Design review of a nanobody against an Enterobacterales helix-turn-helix protein

The target was a helix-turn-helix domain-containing protein from Enterobacterales, or possibly one domain of it.

Target sequence: MNNQLKAKISNHMTQVSIGEHLGISSQAVGKWLRKGVIPTKRIVPLCEILNWKVTPHEIDPSSYPNPTDGLPKQGA

Starting nanobody: QVQLVETGGGLVQPGGSLRLSCTASGFTFSDSHMYWVRQAPGKGLEWLSGISEDGIITSYARSVKGRFTISRDNAKNTLYLQMNSLQPDDTAVYFCVKLEIPPPVFLAVLYWGQGTQVTVSS

A model of the two together, with the target as the first chain:
């Protein structure tokens, strides 16, 4: 994940706030951002707490190859 | 009402270039993720490129990466696609697409322009 995307996430929410919402330590969130790799099972929950300002496709286009992959569906 | 109007299509020779424009109205352009999508004759939709609301994050399909460049001018409510090194396989109708994810349920909604024809032929 590129540095511009990391900055966008950090500008929207602190690592502490992300950790509180996801039930994990801020240090674990910090490791994700330093390494540029977010665990696949955490990607959609992270996008949800960011109010979809960042999409799953933007985070991991290999796991979410279409721009709307992982977004909430009709009726959801 | 949301309106998306594509312009800049036309006939071009192989290896040529075109710049597509999409003029947006009826919504806050700077709040929306925008995309270019094409449909070749007898084919399905192909998602080509996307750009975040602030223009910072871009994505490209493998088929166009390195040849096409997406950009936006939020002051002019305009989305662009610069297309270089065009080949006959790029012949299609090109659509401007707005992605909306409105609170509180964040259900994704797509709005489409009418499309502009691009034909690559000698």
């Amino acid at each position: 994940m590129n540095n511009q995307l990391k900055a966008k996430i950090s500008n929207h929410m602190t690592q502490v706030s992300i950790g509180e919402h996801l039930g994990i330590s801020s240090q674990a969130v910090g490791k994700w951002l330093r390494k540029g790799v977010i665990p696949t099972k955490r990607i959609v929950p992270l996008c949800e707490i960011l109010n979809w300002k960042v999409t799953p496709h933007e985070i991991d286009p290999s796991s979410y190859p279409n721009p709307t992959d992982g977004l909430p569906k009709q009726g959801a | 009402q949301v309106q998306l109007v594509e312009t800049g299509g036309g006939l071009v020779q192989p290896g040529g270039s075109l710049r597509l424009s999409c003029t947006a109205s009826g919504f806050t352009f700077s709040d929306s993720h925008m995309y270019w999508v094409r449909q070749a004759p007898g084919k399905g939709l192909e998602w080509l490129s996307g750009i975040s609301e602030d223009g910072i994050i871009t994505s490209y399909a493998r088929s166009v990466k390195g040849r096409f460049t997406i950009s936006r001018d939020n002051a002019k409510n305009t989305l662009y696609l610069q297309m270089n090194s065009l080949q006959p396989d790029d012949t299609a109708v090109y659509f401007c697409v707005k992605l909306e994810i409105p609170p509180p349920v964040f259900l994704a909604v797509l709005y489409w322009g009418q499309g502009t024809q691009v034909t690559v032929s000698s």

All structures and binding changes described here were computed for each variant, and none was measured.

The first candidate combined I57W, I101K and L107I, numbered sequentially along the nanobody. In the starting design, Ile57 lay against the target's Gln4, Leu5 and Glu58, Ile101 against its Trp52 and Leu71, and Leu107 against its Lys73 and Gln74. The set was predicted to reduce affinity and was dropped. No reliable binding pose emerged, but a bulky indole or a charge beside hydrophobic residues could have been responsible.

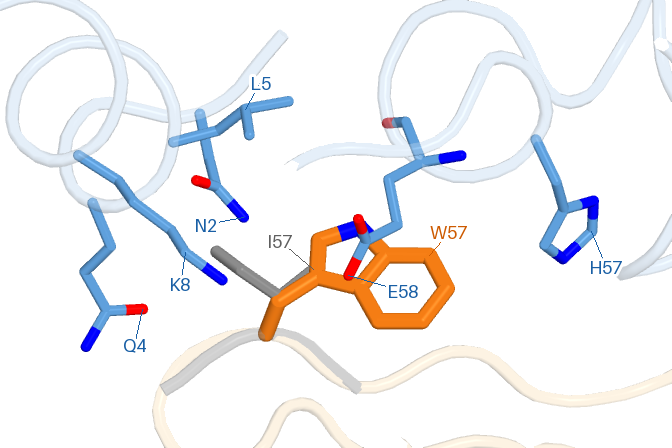
I57W overlaid on the earlier pose, with the old side chain gray, the new one orange, and target residues including Gln4, Leu5 and Glu58 blue. Only one of the repeated predictions is pictured each time, with dashes for its possible hydrogen bonds; the text goes by what most predictions agree on, which may be fewer bonds.

S52D and L99D changed a serine that grazed the target's Lys8 and Glu58 and a leucine resting on its Leu71. Relative to the current lead, still the starting design, predicted binding deteriorated. The complex could not be modelled with confidence. Aspartate may have been repelled by target Glu58 or been a poor partner for Leu71.

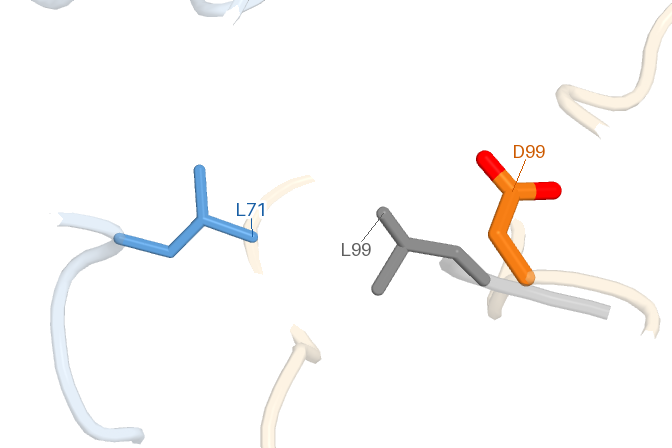
L99D beside target Leu71.

H33L and F106Q replaced a histidine hydrogen-bonded to the target's Glu58 and a phenylalanine lying against its Asn51 and Trp52. This variant's computed binding was weaker than the lead's, and its placement was uncertain. Leucine could not supply that hydrogen bond and glutamine offered less hydrophobic surface, so either may have contributed.

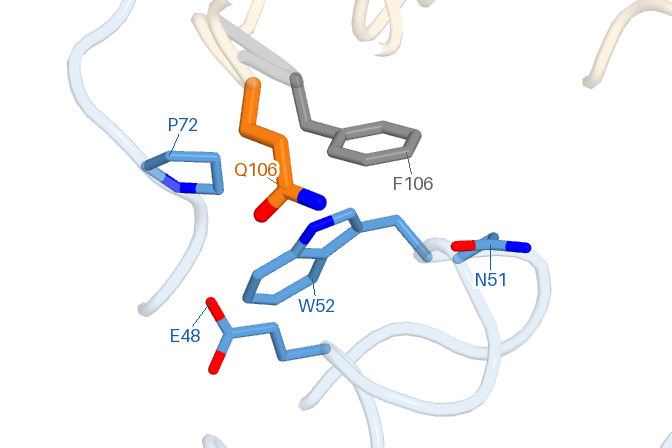
F106Q near target Asn51 and Trp52.

The next candidate carried S59Y, L107D and L110Y. Ser59 had hydrogen-bonded to the target's His57, Leu107 had touched its Lys73 and Gln74, and Leu110 its Thr68. The combination was modelled as affinity-reducing. Without a dependable structure, crowding by the tyrosines and loss of leucine packing remained only possibilities.

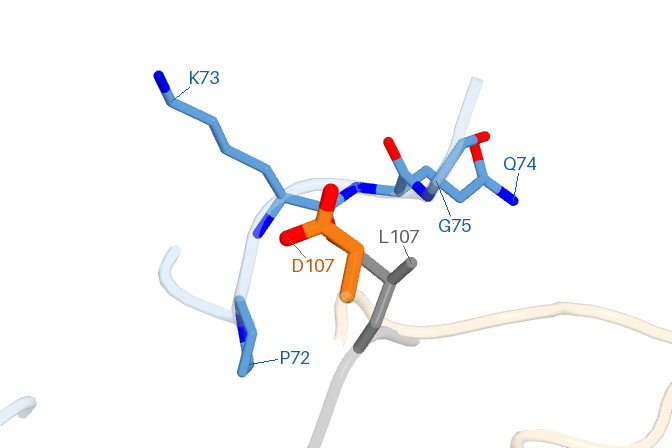
L107D near target Lys73 and Gln74.

D54S and L107P altered an aspartate salt-bridged to the target's Lys8 and the leucine beside its Lys73 and Gln74. Against the current lead, predicted binding declined, and no clear pose was found. Serine lacked the charge for the bridge, and proline might have distorted the binder's CDR3 loop.

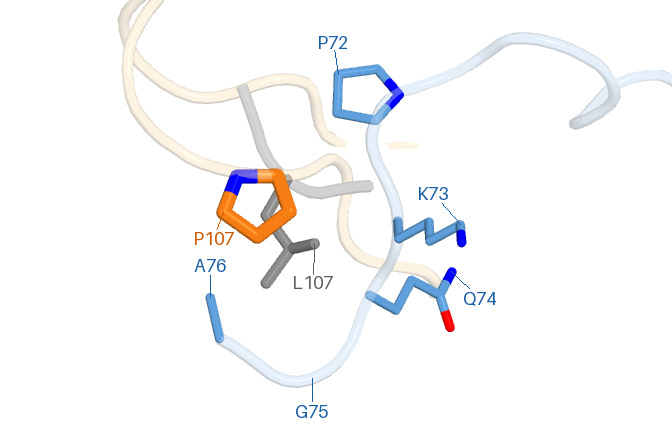
L107P alongside target Pro72 to Ala76.

S52Y, I56H and A108I came together. Ser52 had skimmed the target's Lys8 and Glu58, Ile56 had met its Gln4, and Ala108 had touched its Leu71 while sharing a backbone hydrogen bond with its Pro72. Binding was expected to be weaker than the lead's. The geometry was unresolved, though larger side chains at 52 and 108 may have fitted poorly.

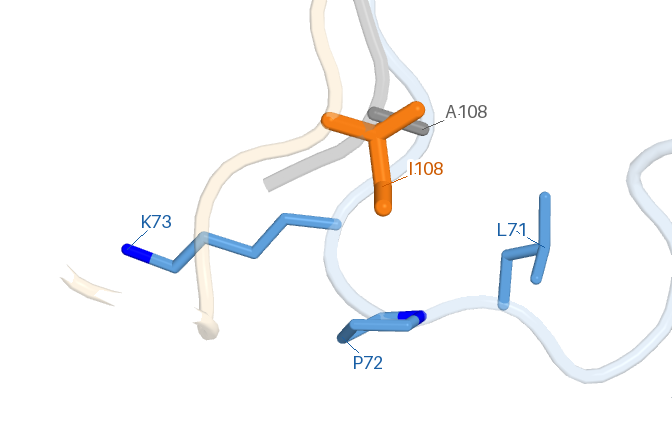
A108I near target Leu71, Pro72 and Lys73.

S59G and L107I changed the serine bonded to the target's His57 and the leucine against its Lys73 and Gln74. The pair was predicted to be roughly affinity-neutral and was not adopted. Ile107 kept both neighbours, Gly59 made no lasting contact, and binder Asp54 lost its bridge to target Lys8. Those two polar interactions seemed dispensable in this setting.

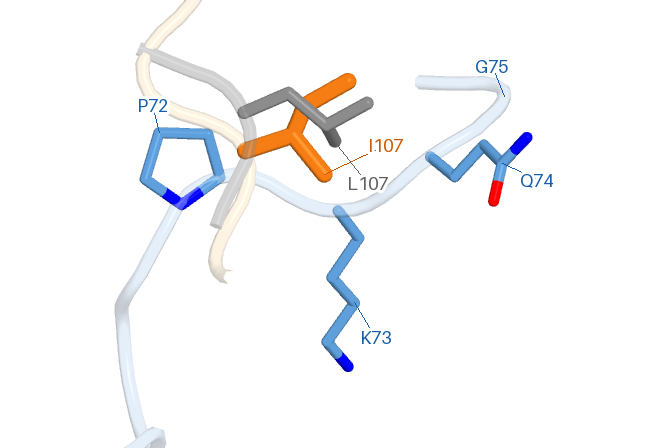
L107I alongside target Pro72 to Gly75.

I101R and F106V replaced two residues touching the target's Trp52, with Ile101 also reaching its Leu71 and Phe106 its Asn51. Compared with the current lead, modelled binding worsened, leaving no trustworthy pose. Adding a charge and removing a ring plausibly spoiled the match to this largely hydrophobic patch.

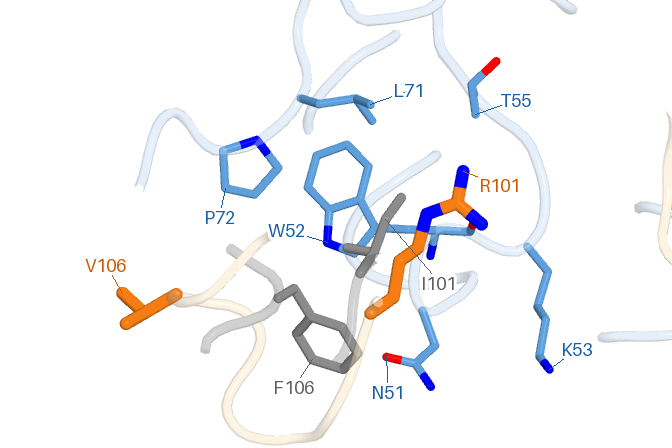
I101R and F106V around target Asn51, Trp52 and Leu71.

H33R and F106H changed the histidine bonded to the target's Glu58 and the phenylalanine on its Asn51 and Trp52. Predicted binding was stronger than the starting design's, and this candidate became the current lead. Arg33 formed a salt bridge with target Glu58 and a hydrogen bond to the backbone of Lys53, although it sat near the positive Lys8. His106 lay against target Trp52 and Pro72. The binder's Asp54, Ile57 and Leu99 lost contact with target Lys8, Glu58 and Leu71, respectively. Arginine's reach and charge probably outweighed those losses, but neither mutation was tried alone.

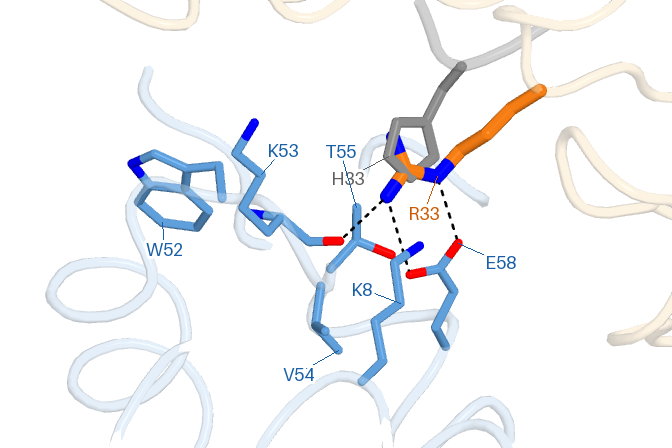
H33R among target Lys8, Lys53 and Glu58.

E53D, A108R and L110A followed. In the new lead, Glu53 paired with the target's Lys8, Ala108 only brushed its Thr68 and Leu71, and Leu110 scarcely reached its Thr68. The trio was computed to enhance affinity and was carried forward. In a shifted pose, Asp53 bridged both target Lys8 and Lys53. Arg108 ran along target Pro72, Lys73 and Gln74, making backbone-to-backbone hydrogen bonds with Lys73 and Gly75, while Ala110 had no stable partner.

Elsewhere, binder Arg33 gained target Thr55 and was no longer close to Lys8. Binder Tyr35 and Trp47 gained target Thr68, though Trp47 left target Pro67 and Ser59 lost its hydrogen bond to target His57. Better charge matching and closer pairing with the target's C-terminal tail were likely reasons, with the credit shared among the mutations.

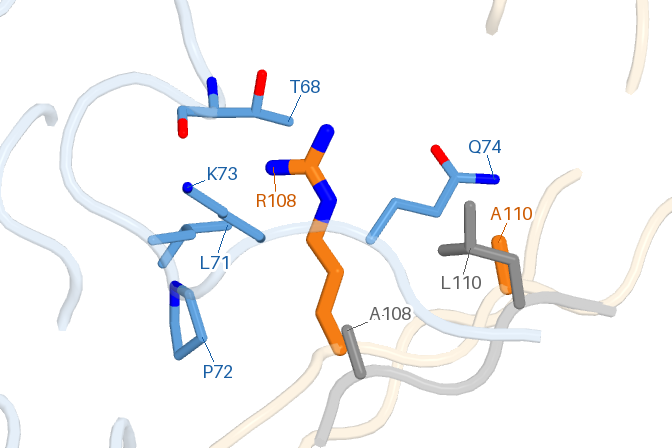
A108R and L110A near target Thr68 and Leu71 to Gln74, with the old binder overlaid on the new pose.

Y35F and I56L changed a tyrosine against the target's Pro67 and Thr68 and an isoleucine against its Gln4. Relative to the current lead, predicted binding deteriorated sharply. No reliable complex emerged, and the earlier contacts did not explain so large a cost for such conservative changes.

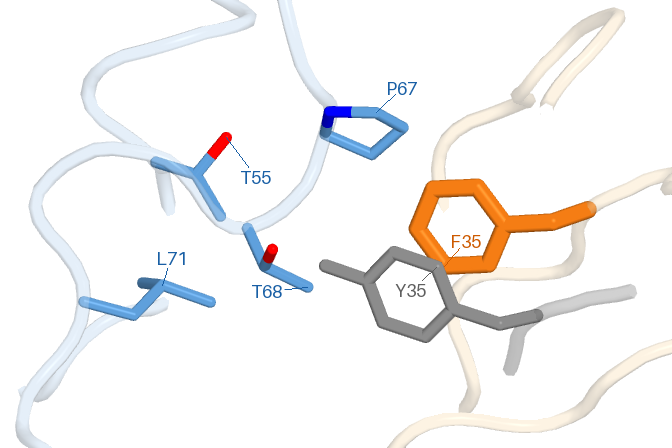
Y35F near target Pro67 and Thr68.

L107R and R108A replaced the leucine on the target's Lys73 and Gly75 and the arginine running along the same tail. Computed binding was far weaker than the lead's, with the pose undetermined. An arginine one position earlier apparently could not stand in for Arg108.

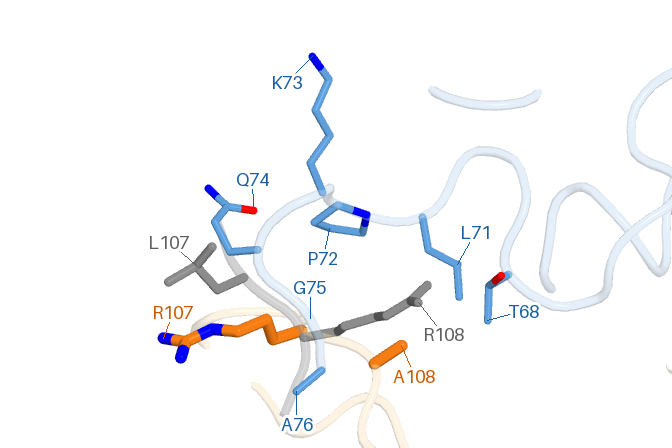
L107R and R108A beside target Thr68 and Leu71 to Ala76.

Another candidate paired D31N with R108A. Asp31 had no consistent target contact, whereas Arg108 engaged target Pro72 through Gly75. The pair was predicted to be strongly affinity-reducing and could not be placed reliably. Two large losses sharing R108A suggested that this side chain mattered, perhaps by holding its backbone in register with the tail.

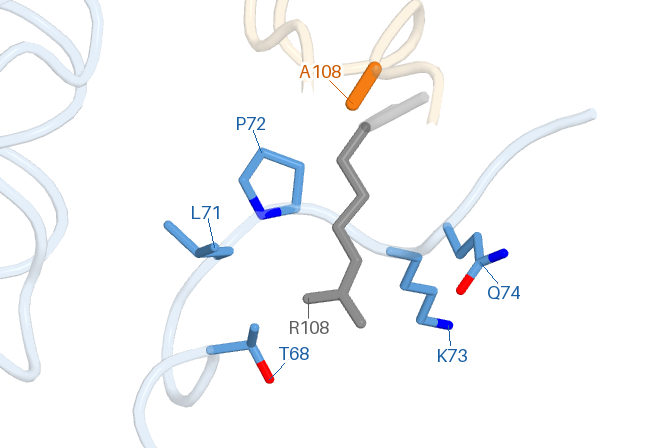
R108A overlaid on the earlier pose near target Pro72, Lys73 and Gln74.

Y35F and S52K altered the tyrosine on the target's Pro67 and Thr68 and a serine just within reach of its Lys8. Against the current lead, modelled binding fell steeply, and the arrangement was uncertain. Lys52 may have repelled target Lys8. A second loss involving Y35F also hinted that the hydroxyl mattered, although no hydrogen bond from it to the target had been seen.

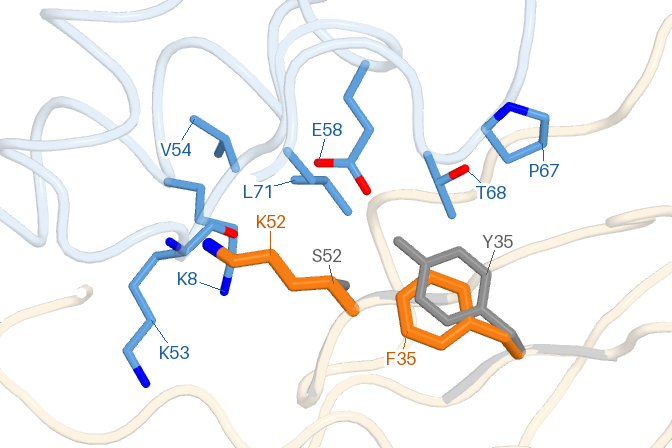
Y35F and S52K overlaid on the earlier pose near target Lys8, Pro67 and Thr68.

I57T and L107V shortened an isoleucine touching the target's Gln4, Leu5 and Glu58 and the leucine on its Lys73 and Gly75. Expected binding was much weaker than the lead's. No convincing structure resulted, but a polar threonine beside target Leu5 or reduced reach at 107 could have loosened the packing.

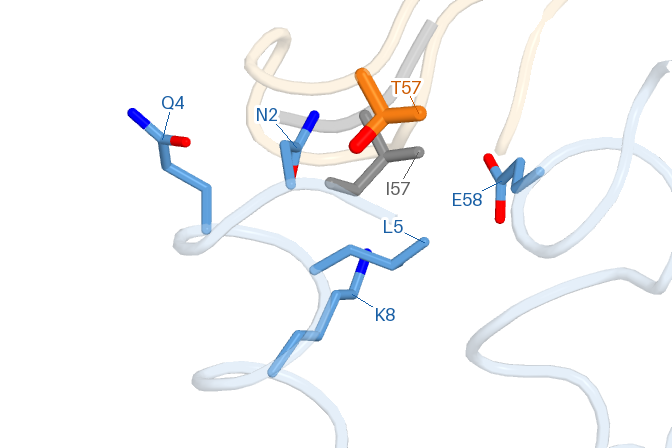
I57T near target Gln4, Leu5 and Glu58.

I56V and S59T changed residues resting on the target's Gln4 and His57, respectively. They were predicted to reduce affinity greatly. Val56 kept target Gln4, while Thr59 hydrogen-bonded to target His57 and touched Pro61. The pose moved, bringing binder Trp47 onto target Pro67 and binder Ile101 and Arg108 onto target Leu71. Meanwhile, Arg33 lost target Thr55, and Tyr35 and Trp47 lost target Thr68. That rearrangement may have cost more than the new contacts returned.

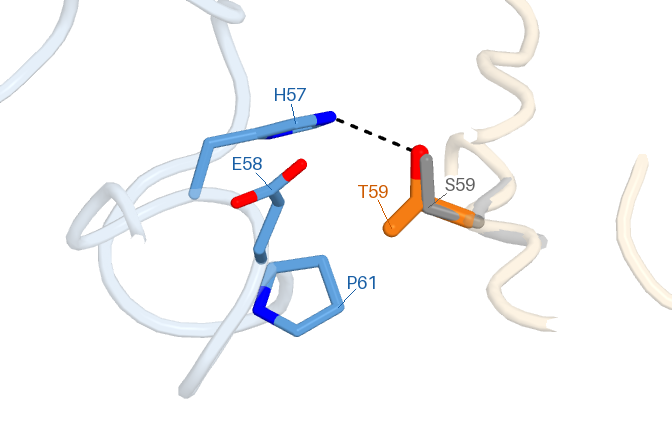
S59T near target His57, Glu58 and Pro61, with the old binder overlaid on the new pose.

I56L and V109I changed the isoleucine on the target's Gln4 and a valine with no regular target partner. Relative to the current lead, predicted binding improved, and both were kept. Leu56 only grazed target Gln4, Ile109 gained no stable contact, and binder Ile57 exchanged target Gln4 for Lys8. These small differences did not explain the gain. The tolerance of I56L here did cast more suspicion on Y35F in their earlier pairing.

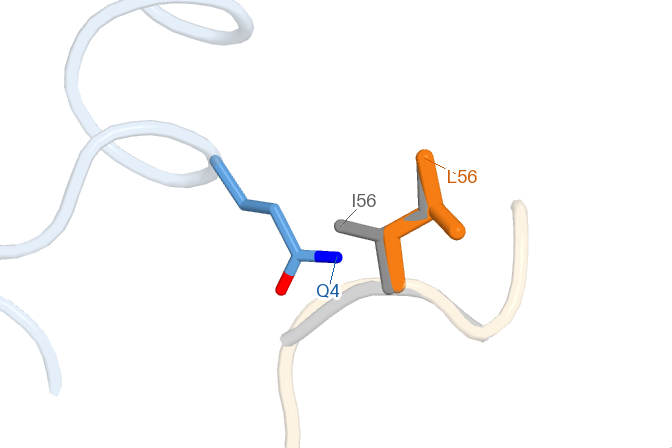
I56L beside target Gln4.

I57V and L107R replaced the isoleucine now against the target's Leu5, Lys8 and Glu58 and the leucine on its Lys73 and Gly75. Computed binding was far weaker than the new lead's. Val57 retained target Leu5 and Glu58, while Arg107 kept only target Gly75. A positive side chain may have been unwelcome beside target Lys73, where leucine had offered uncharged packing.

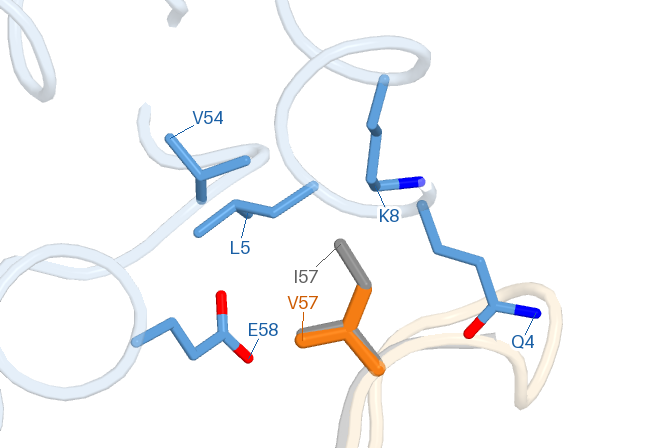
I57V near target Leu5, Lys8 and Glu58.

I57V was then paired with S59G, changing the same isoleucine and a serine resting on the target's His57. This combination was predicted to enhance affinity and became the lead. Val57 again held target Leu5 and Glu58, and Gly59 made only glancing contact with target His57. The backbone of binder Tyr60 gained a hydrogen bond to that histidine, and Tyr35 picked up target Pro67. Glycine may have let the backbone approach more closely, although S59G had brought no gain alongside L107I in the starting design. The result also pointed to L107R as the likelier liability in the preceding candidate.

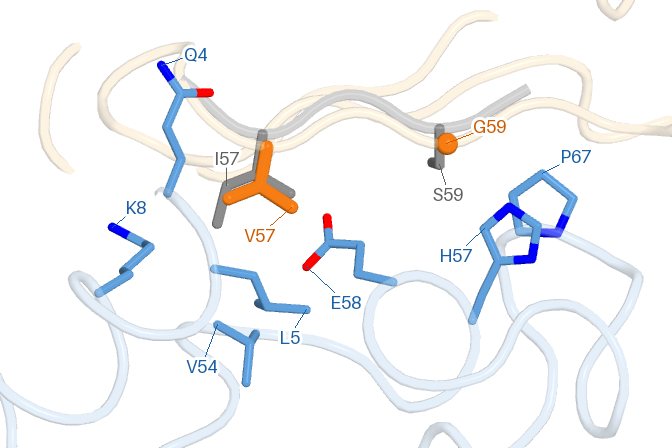
I57V and S59G near target Leu5, His57 and Glu58.

That candidate was the best overall, with predicted binding far stronger than the starting design's and a confidently modelled interface. It carried H33R, E53D, I56L, I57V, S59G, F106H, A108R, V109I and L110A.

Final sequence: QVQLVETGGGLVQPGGSLRLSCTASGFTFSDSRMYWVRQAPGKGLEWLSGISDDGLVTGYARSVKGRFTISRDNAKNTLYLQMNSLQPDDTAVYFCVKLEIPPPVHLRIAYWGQGTQVTVSS

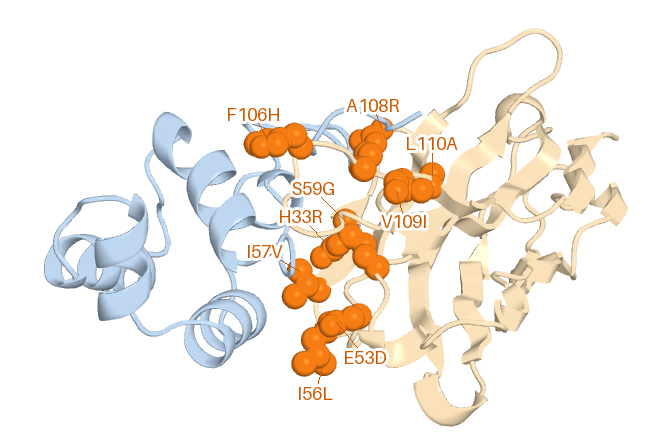
The final complex, with the target pale blue, the binder pale orange and side chains that differ from the start as orange spheres.

The predictions favored a binder that matched the target's cluster of charges, with Arg33 facing target Glu58, Asp53 bridging target Lys8 and Lys53, and Asp54 once again paired with target Lys8. Along the target's tail, from Pro72 to Gly75, they favored Leu107 followed by Arg108, which combined side-chain packing with backbone hydrogen bonds. Hydrophobic and aromatic residues carried much of the rest: Val57 on target Leu5, Leu99 on target Leu71, Ile101 on target Trp52 and Pro72, and Tyr35, Trp47 and Ala61 around target Pro67 and Thr68. In the final setting, glycine at 59 suited a backbone approach to target His57.

The predictions disfavored candidates that put charge at binder positions 99, 101 or 107, removed the Tyr35 hydroxyl, cut Arg108 back to alanine, replaced Ser52, enlarged residue 59, or made residue 57 bulky or polar. Because every candidate carried more than one mutation, these preferences remained inferences, best supported where they recurred, as for Tyr35, Leu107 and Arg108.